How does a small helical protein hold a surface that is partly oily and partly polar? On this target, a DUF3883 domain-containing protein from bacteria, a helix bearing Leu146, Phe150 and Ile157 lies beside a strand bearing Tyr28 and Trp29. A partner must cover hydrophobic side chains while accommodating nearby charges and backbone groups. All structures and outcomes here are computed predictions, and none comes from an assay.

Target sequence: MSKRPEITKMLSLSIRRHINQRNDPRIYWAAEVTFDYGTSNAIRVDFMRFKPVNNTISGIEKGDFYCYEVKSSVEDFHSKNGHNFIGDFNYYVMTENVYRQVKNEIPYKVGVYVPGQKNCRGDWYELRSVKKAARKDRKRSVSEMLLMMFRSAAREIV

Starting binder sequence: RPLTPEERARREVERAARRTLDRLHAIVLREVRRSGGRVTPLALDLVIFALDFVQAVRRWRAR

Structure prediction before any mutation:
Amino acid sequence: MSKRPEITKMLSLSIRRHINQRNDPRIYWAAEVTFDYGTSNAIRVDFMRFKPVNNTISGIEKGDFYCYEVKSSVEDFHSKNGHNFIGDFNYYVMTENVYRQVKNEIPYKVGVYVPGQKNCRGDWYELRSVKKAARKDRKRSVSEMLLMMFRSAAREIV
Amino acid sequence: RPLTPEERARREVERAARRTLDRLHAIVLREVRRSGGRVTPLALDLVIFALDFVQAVRRWRAR
């Protein structure tokens, strides 16, 4: 079996922990968030994180979405899937080895996280930023993004 | 082998959480449909409430 599924699992566990490792109740997140399901334009975001400015409606409407796409290999990076950067900030999550091979192909505004220090009890790593994301103008409304996050998170929970 | 009392209780809570999430989803969609597809302040509040519930279930499951 290729190492690709094991690497995907490790990267996915690492980003889950990175998103809300402090258990902050104001951090919302979901995995495998789908948009335009059932159409030819359907997309899926691997991980999505939302940080509101504050608890008011205005603060929620001004909040930022962070989207993450896991790339377990150079082949995975070169595939057509997983390049839908619809958040305010967007990232690849990949190994440092993959990053070094694809570094010059990463879009200007897209950031990159790679595994750093391994957690002593788990099969996950602290993620290290090796490229910062630049803010992108988000086209989808806060409400659509949050609704789709809720649908995905609810589907996963039980 | 049969479930322990703790395992049975946990499964019952998980089923109740699923039923609640399904109801919240239906309520949110109904509000969005009622307002002509627009996201009103009420619809946004309902979505946030639903996400807060998801976060509470996540914390409970992690214990």

The 63-residue binder meets the site with two helices and a connecting loop. Each trial mutates the reference, the best design so far, which at first is the starting binder.

Trial 1. Binder Gln55, in helix 2, hydrogen-bonds to the backbone of target Ile27 and rests against Tyr28. What does p.Gln55Trp do?

Result: The mutant is far less likely to bind, by the model, and cannot be placed with confidence. A bulky indole probably cannot reproduce the slender amide's approach to the backbone.

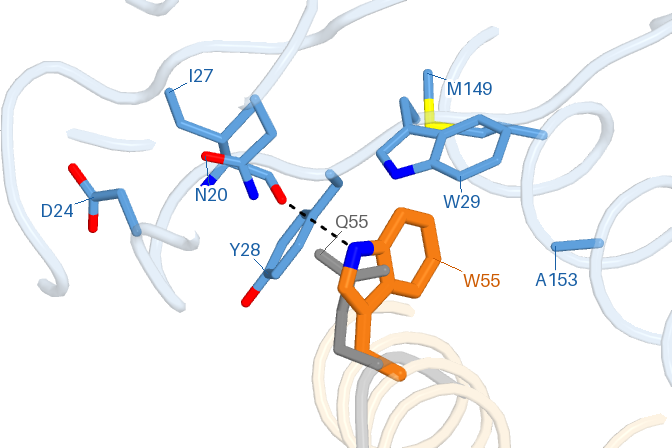
Close-up of p.Gln55Trp near target Ile27 and Tyr28, with the old side chain gray, the new one orange and target residues blue. Here and below, any dashes link polar atoms that lie close in one sampled model; a bond that most other predictions lack is treated as absent in the text.

Trial 2. Binder Arg18 hydrogen-bonds to the target's Ala154 backbone and touches Val158, Leu29 grazes target Leu147, and Asp52 hydrogen-bonds to target Tyr28. What follows from p.Arg18Ala, p.Leu29Met and p.Asp52Pro together?

Result: By the model, binding becomes far less likely, with no reliable pose. Proline could disrupt helix 2 as well as remove a hydrogen bond, but the mutations' effects cannot be separated.

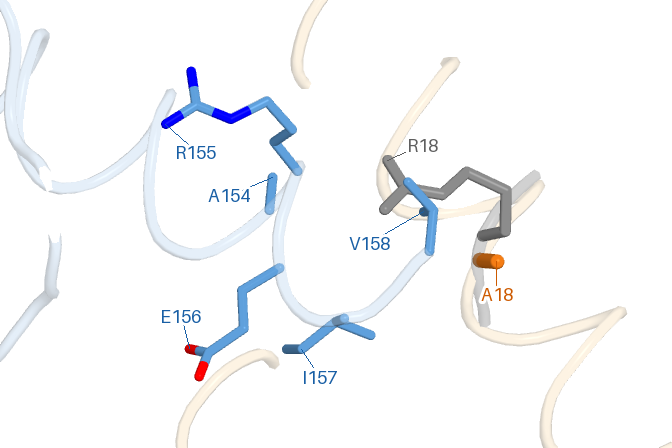
Close-up of p.Arg18Ala near target Ala154 and Val158.

Trial 3. What if p.Arg18His alone replaces the helix 1 arginine that reaches target Ala154 and Val158?

Result: The model finds binding about as likely as before, and the reference stays. His18 merely brushes Val158, while binder Val28 gains contact with target Phe150. The arginine's hydrogen bond appears dispensable.

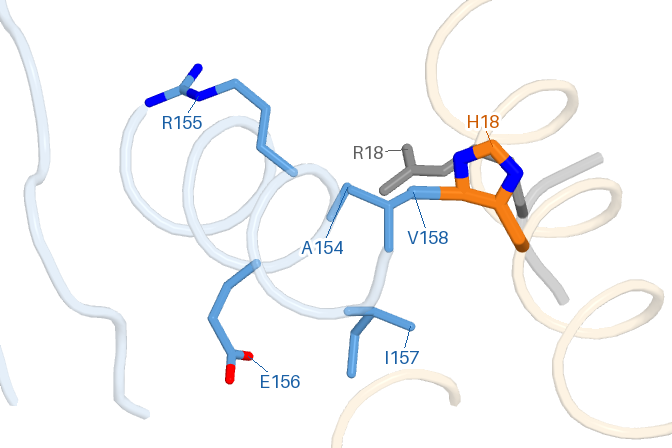
Close-up of p.Arg18His near target Ala154 and Val158.

Trial 4. Binder Asp52 both lies against target Tyr28 and hydrogen-bonds to it. How does the similarly sized but nonpolar p.Asp52Leu fare?

Result: This design is far less likely to bind, by the model, and its placement is uncertain. Leucine cannot accept a hydrogen bond, which suggests that the tyrosine needs a polar partner here.

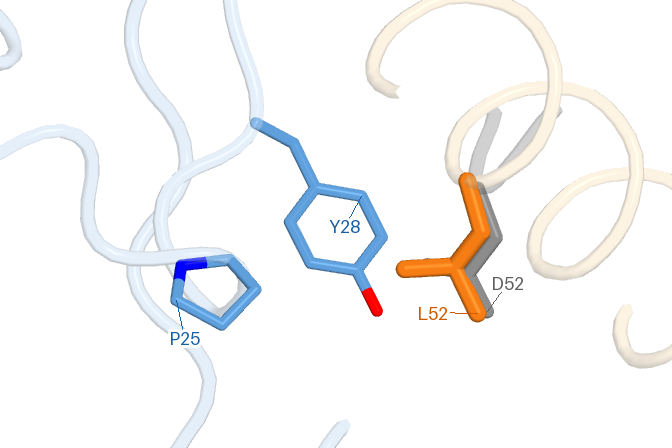
Close-up of p.Asp52Leu near target Pro25 and Tyr28.

Trial 5. Binder His25 touches target Phe150 and hydrogen-bonds to Arg151, Val28 skims target Leu147, and Val54 contacts target Phe150, Ala153 and Ile157. What comes of p.His25Glu, p.Val28Ala and p.Val54Ala?

Result: The model rates the combination less likely to bind. Glu25 forms a salt bridge with Arg151 and Ala28 still skims Leu147, but Ala54 retains only Phe150. Thinner packing at position 54 may be responsible, despite added contacts from binder Ile48 and Leu51, though that mutation is not isolated.

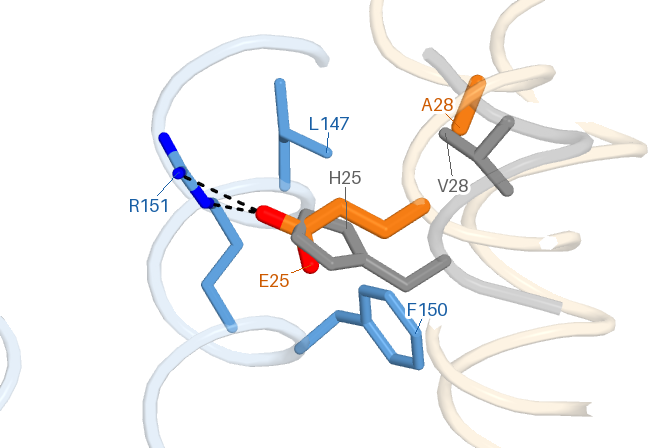
Close-up of p.His25Glu and p.Val28Ala near target Leu147, Phe150 and Arg151.

Trial 6. Along helix 2, binder Ile48 meets target Ile60, while Gln55 and Arg58 hydrogen-bond to the backbones of target Ile27 and Trp29. What happens with p.Ile48Pro, p.Gln55Asn and p.Arg58Ala?

Result: Binding is far less likely, by the model, and no dependable pose emerges. Proline may distort the helix, asparagine has a shorter reach, and alanine has no side-chain hydrogen bond to offer. Any of these could contribute.

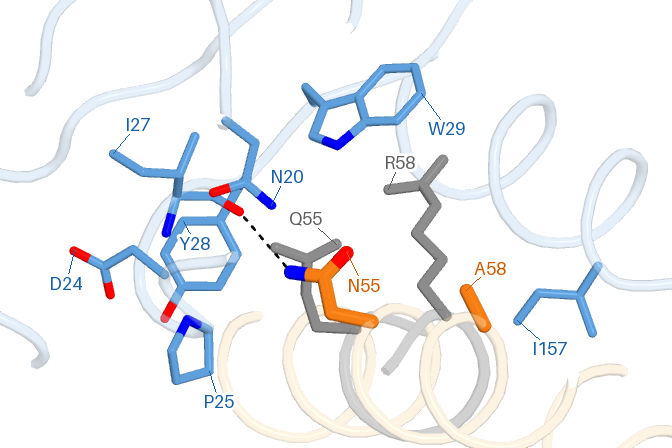
Close-up of p.Gln55Asn and p.Arg58Ala near target Ile27, Tyr28 and Trp29.

Trial 7. The mutation p.Arg18Lys keeps a positive charge where arginine contacts target Ala154 and Val158. How does it compare?

Result: The predicted likelihood of binding is essentially unchanged, so the reference stands. Lys18 makes no lasting target contact. As with histidine, the arginine's contacts seem to matter little.

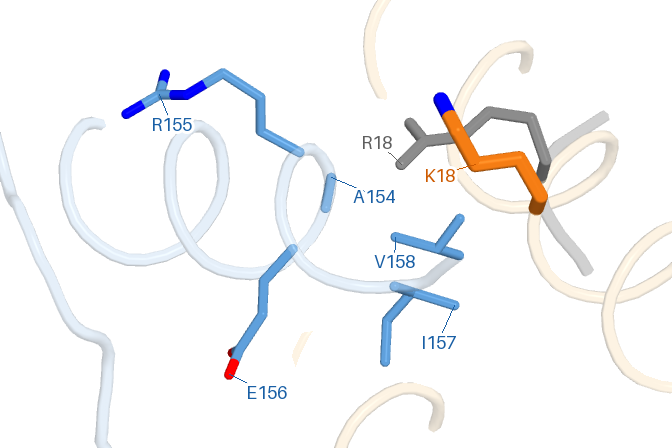
Close-up of p.Arg18Lys near target Ala154 and Val158.

Trial 8. Binder Arg58 lies against target Trp29 and hydrogen-bonds to its backbone. What does charge reversal by p.Arg58Glu bring?

Result: The mutant is less likely to bind, by the model, and lacks a trustworthy pose. Glutamate cannot donate arginine's hydrogen bonds, and nearby target Glu156 may repel it.

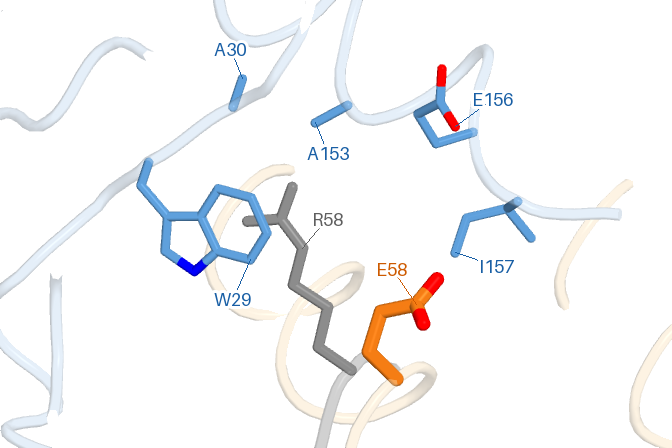
Close-up of p.Arg58Glu near target Trp29 and Glu156.

Trial 9. Binder Leu51, in helix 2, touches both Tyr28 and Phe150 of the target. What is the effect of its isomer, in p.Leu51Ile?

Result: The model makes binding far less likely and settles on no clear pose. Isoleucine is similarly oily but branches closer to the backbone, so shape probably matters between these rings.

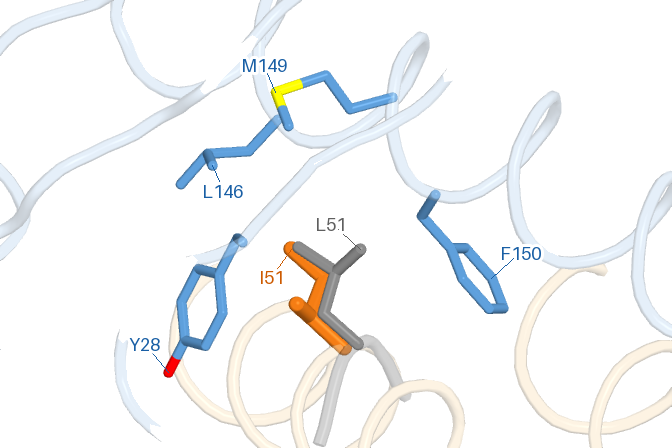
Close-up of p.Leu51Ile near target Tyr28 and Phe150.

Trial 10. Binder Glu14, in helix 1, only grazes the target's terminal Val158. Where does p.Glu14Leu lead?

Result: The design is far more likely to bind, by the model, and becomes the reference. Leu14 lightly touches target Ile157 and Val158. Binder Val47 gains target Phe150 and binder Arg61 forms a salt bridge with target Glu156, while binder Arg18 and His25 lose their hydrogen bonds. Removing a charge beside the hydrophobic end of the target may help, but leucine's slight contacts hardly explain so large a gain.

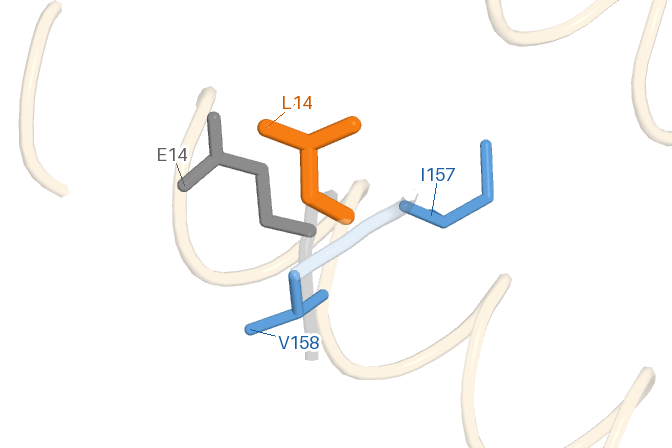
Close-up of p.Glu14Leu near target Ile157 and Val158.

Trial 11. Binder Ile48 makes a hydrophobic contact with target Ile60. How does p.Ile48Glu play out?

Result: By the model, it is far less likely to bind than the new reference. Glu48 still touches Ile60 and adds a hydrogen bond to target Tyr28, but binder Val47 loses target Leu147 and binder Leu51 loses target Leu146. Other contacts form, yet placing a charge in this oily patch probably costs more than they return.

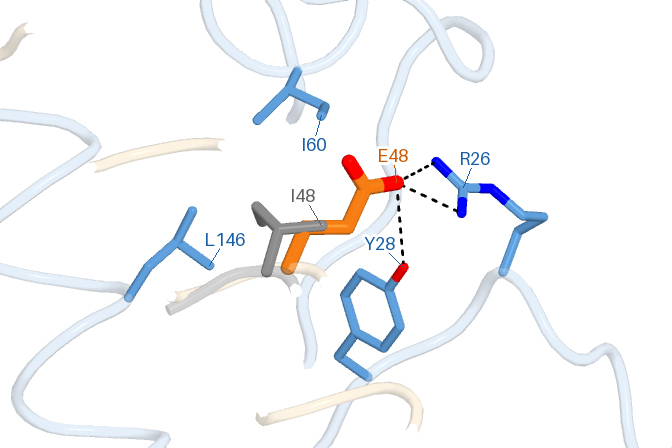
Close-up of p.Ile48Glu near target Tyr28, Ile60 and Leu146.

Trial 12. In the current reference, binder Val54 rests on target Ala153. What does the extra carbon of p.Val54Ile do?

Result: Binding is more likely, by the model, and this mutation joins p.Glu14Leu in the reference. Ile54 covers both Ala153 and Ala154, and binder Arg18 now hydrogen-bonds to the target's Arg155 backbone. The small alanines plausibly leave room that isoleucine fills, consistent with the setback in the trial containing p.Val54Ala.

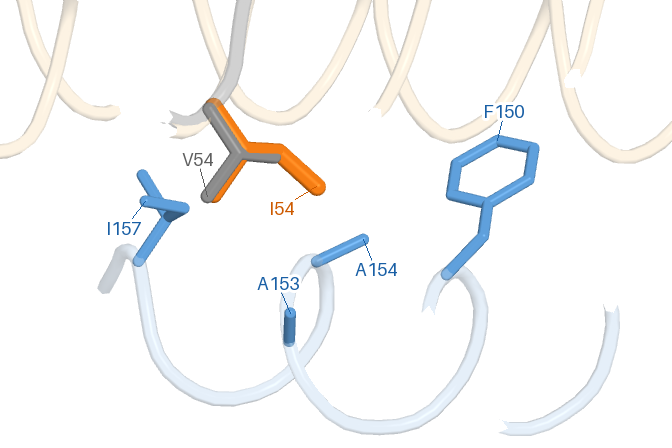
Close-up of p.Val54Ile near target Ala153 and Ala154.

Trial 13. Binder Leu29, in helix 1, now has no persistent target contact. What happens with p.Leu29Phe?

Result: The model judges the mutant about equally likely to bind, and it is not carried forward. Phe29 reaches target Leu147, Met148 and Arg151, but binder His25 loses Arg151 and binder Arg61 loses its salt bridge, among other shifts. Gains and losses may cancel.

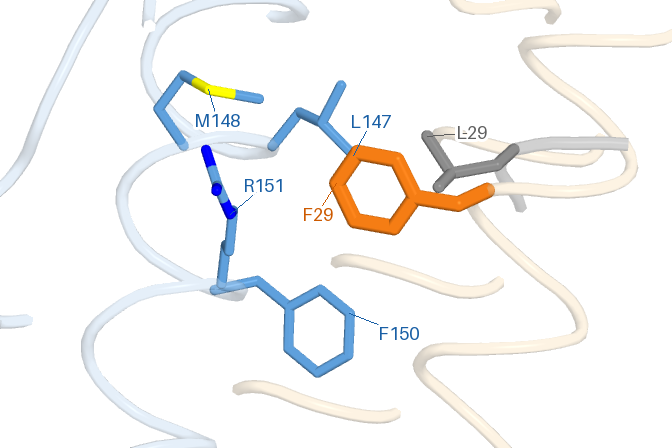
Close-up of p.Leu29Phe near target Leu147, Met148 and Arg151.

Trial 14. Near the end of helix 2, binder Arg61 pairs with target Glu156 and hydrogen-bonds to the Ile157 backbone. How does p.Arg61Leu fare?

Result: The change leaves the design less likely to bind, by the model. Leu61 holds no stable target contact. Binder Arg18 picks up a hydrogen bond to the Ile157 backbone, but apparently cannot make up for the lost interactions.

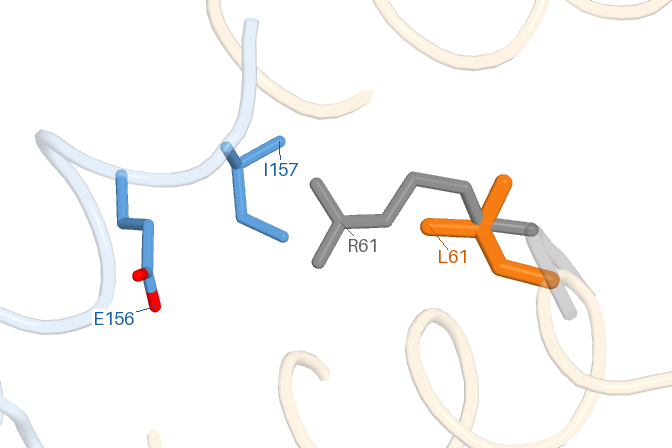
Close-up of p.Arg61Leu near target Glu156 and Ile157.

Trial 15. Binder Arg18 contacts the target's Arg155 backbone and Val158, Arg59 brushes target Asn23 and Pro25, and Ala62 has no regular partner. What follows from p.Arg18Ile, p.Arg59Asn and p.Ala62Gln?

Result: Together they make binding far less likely, by the model. Ile18 keeps Val158, while Asn59 and Gln62 just graze Asn23. Elsewhere, binder Gln55 loses its backbone hydrogen bond, Arg61 its salt bridge and Leu51 its contact with target Leu146. These indirect losses may explain the drop, but cannot be assigned to one mutation.

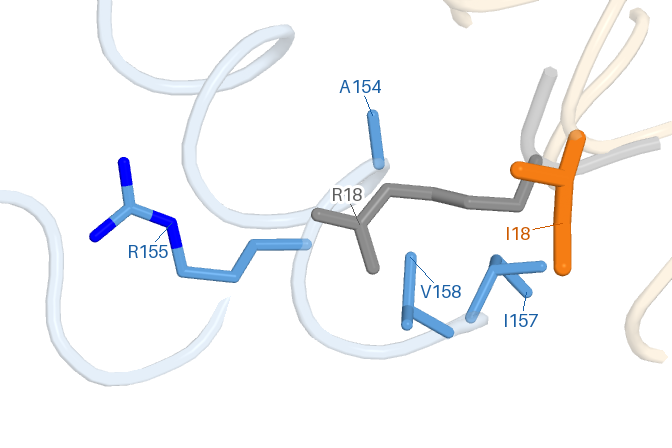
Close-up of p.Arg18Ile near target Arg155 and Val158.

Trial 16. Binder Leu51 now touches target Tyr28, Leu146 and Phe150. What does p.Leu51Ile do in this reference?

Result: Once again, the model finds it far less likely to bind. Ile51 touches the same residues, so the contacts do not explain the loss. A poorer fit or isoleucine's lower helix preference could account for both trials.

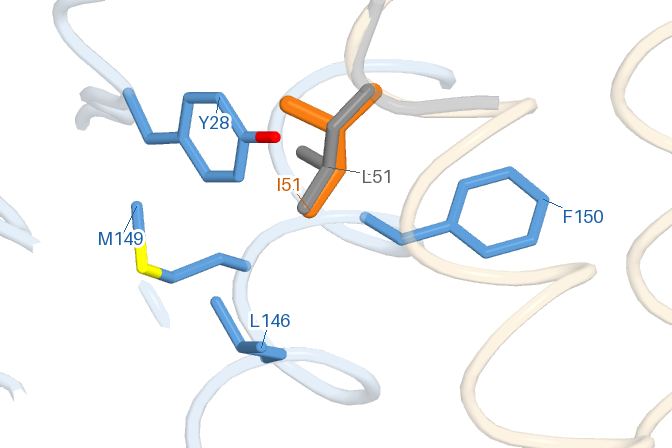
Close-up of p.Leu51Ile near target Tyr28, Leu146 and Phe150.

Trial 17. Binder Thr20 has no sustained target contact, Val47 touches target Leu146, Leu147 and Phe150, and Ala50 also meets Phe150. What comes of p.Thr20Ile, p.Val47Thr and p.Ala50Gly?

Result: The design is more likely to bind, by the model, and all three mutations enter the reference. Ile20 still makes no steady contact, Thr47 keeps Leu146 and Phe150, and Gly50 only skims Phe150, which binder Leu24 now reaches. Trimming position 50 may let the helices settle differently around this ring, but no single mutation can be credited.

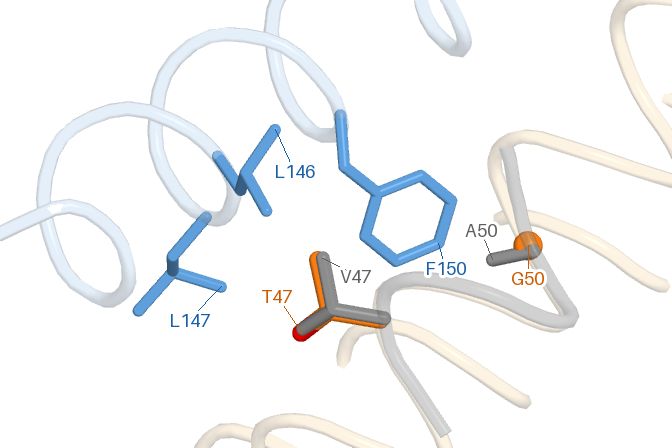
Close-up of p.Val47Thr and p.Ala50Gly near target Leu146, Leu147 and Phe150.

Trial 18. Binder Ala17 grazes target Ile157, Arg18 contacts target Arg155 and Val158, and Arg58 hydrogen-bonds to the target's Trp29 backbone and pairs with Glu156. What happens with p.Ala17Ile, p.Arg18Lys and p.Arg58Trp?

Result: By the model, binding is far less likely. Ile17 loses touch with the target, Lys18 lies against Arg155, Ile157 and Val158 without the hydrogen bond, and Trp58 meets Trp29 and Ala153 without arginine's polar links. Position 58 is the leading suspect, since p.Arg18Lys alone was neutral earlier, though in a different reference.

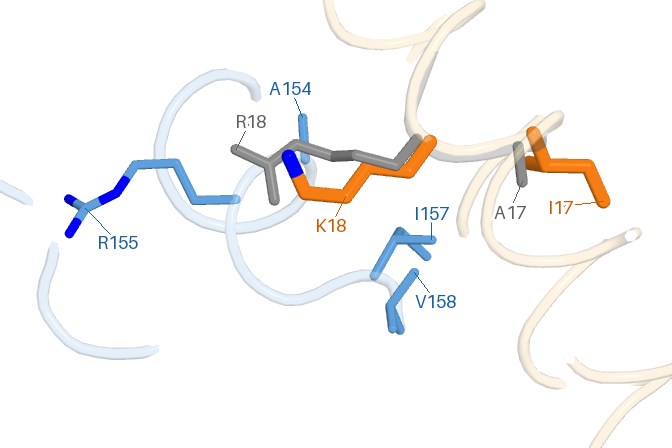
Close-up of p.Arg18Lys and p.Ala17Ile near target Arg155, Ile157 and Val158.

The best design comes from trial 17 and carries p.Glu14Leu, p.Thr20Ile, p.Val47Thr, p.Ala50Gly and p.Val54Ile. It is far more likely to bind than the starting design, by the model, and its interface is confidently predicted.

Final binder sequence: RPLTPEERARREVLRAARRILDRLHAIVLREVRRSGGRVTPLALDLTIFGLDFIQAVRRWRAR

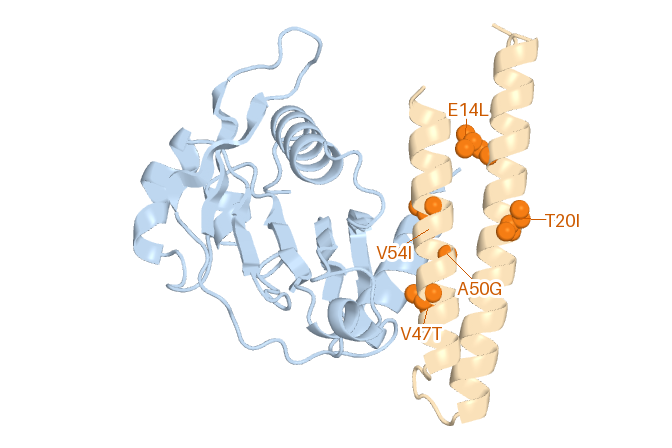
The final complex, with the target pale blue, the binder pale orange and side chains that differ from the start as orange spheres.

The predictions favor a closely fitted hydrophobic center with polar anchors alongside. Binder Leu51 sits among target Tyr28, Leu146, Met149 and Phe150, Ile54 covers target Ala153 and Ala154, and Ile48 meets target Ile60. Binder Leu21, Leu24, His25 and Thr47 help surround Phe150. At binder position 14, leucine is strongly preferred to glutamate.

For the anchors, the predictions favor binder Asp52 facing target Tyr28, Gln55 reaching the Ile27 backbone, Arg58 engaging Trp29 and Glu156, and Arg61 reaching the Ile157 backbone. Binder positions 18 and 29 appear more tolerant. The changes to avoid are isoleucine at 51, a negative charge at 48 or 58, hydrophobic replacements for the anchors, and probably proline within helix 2.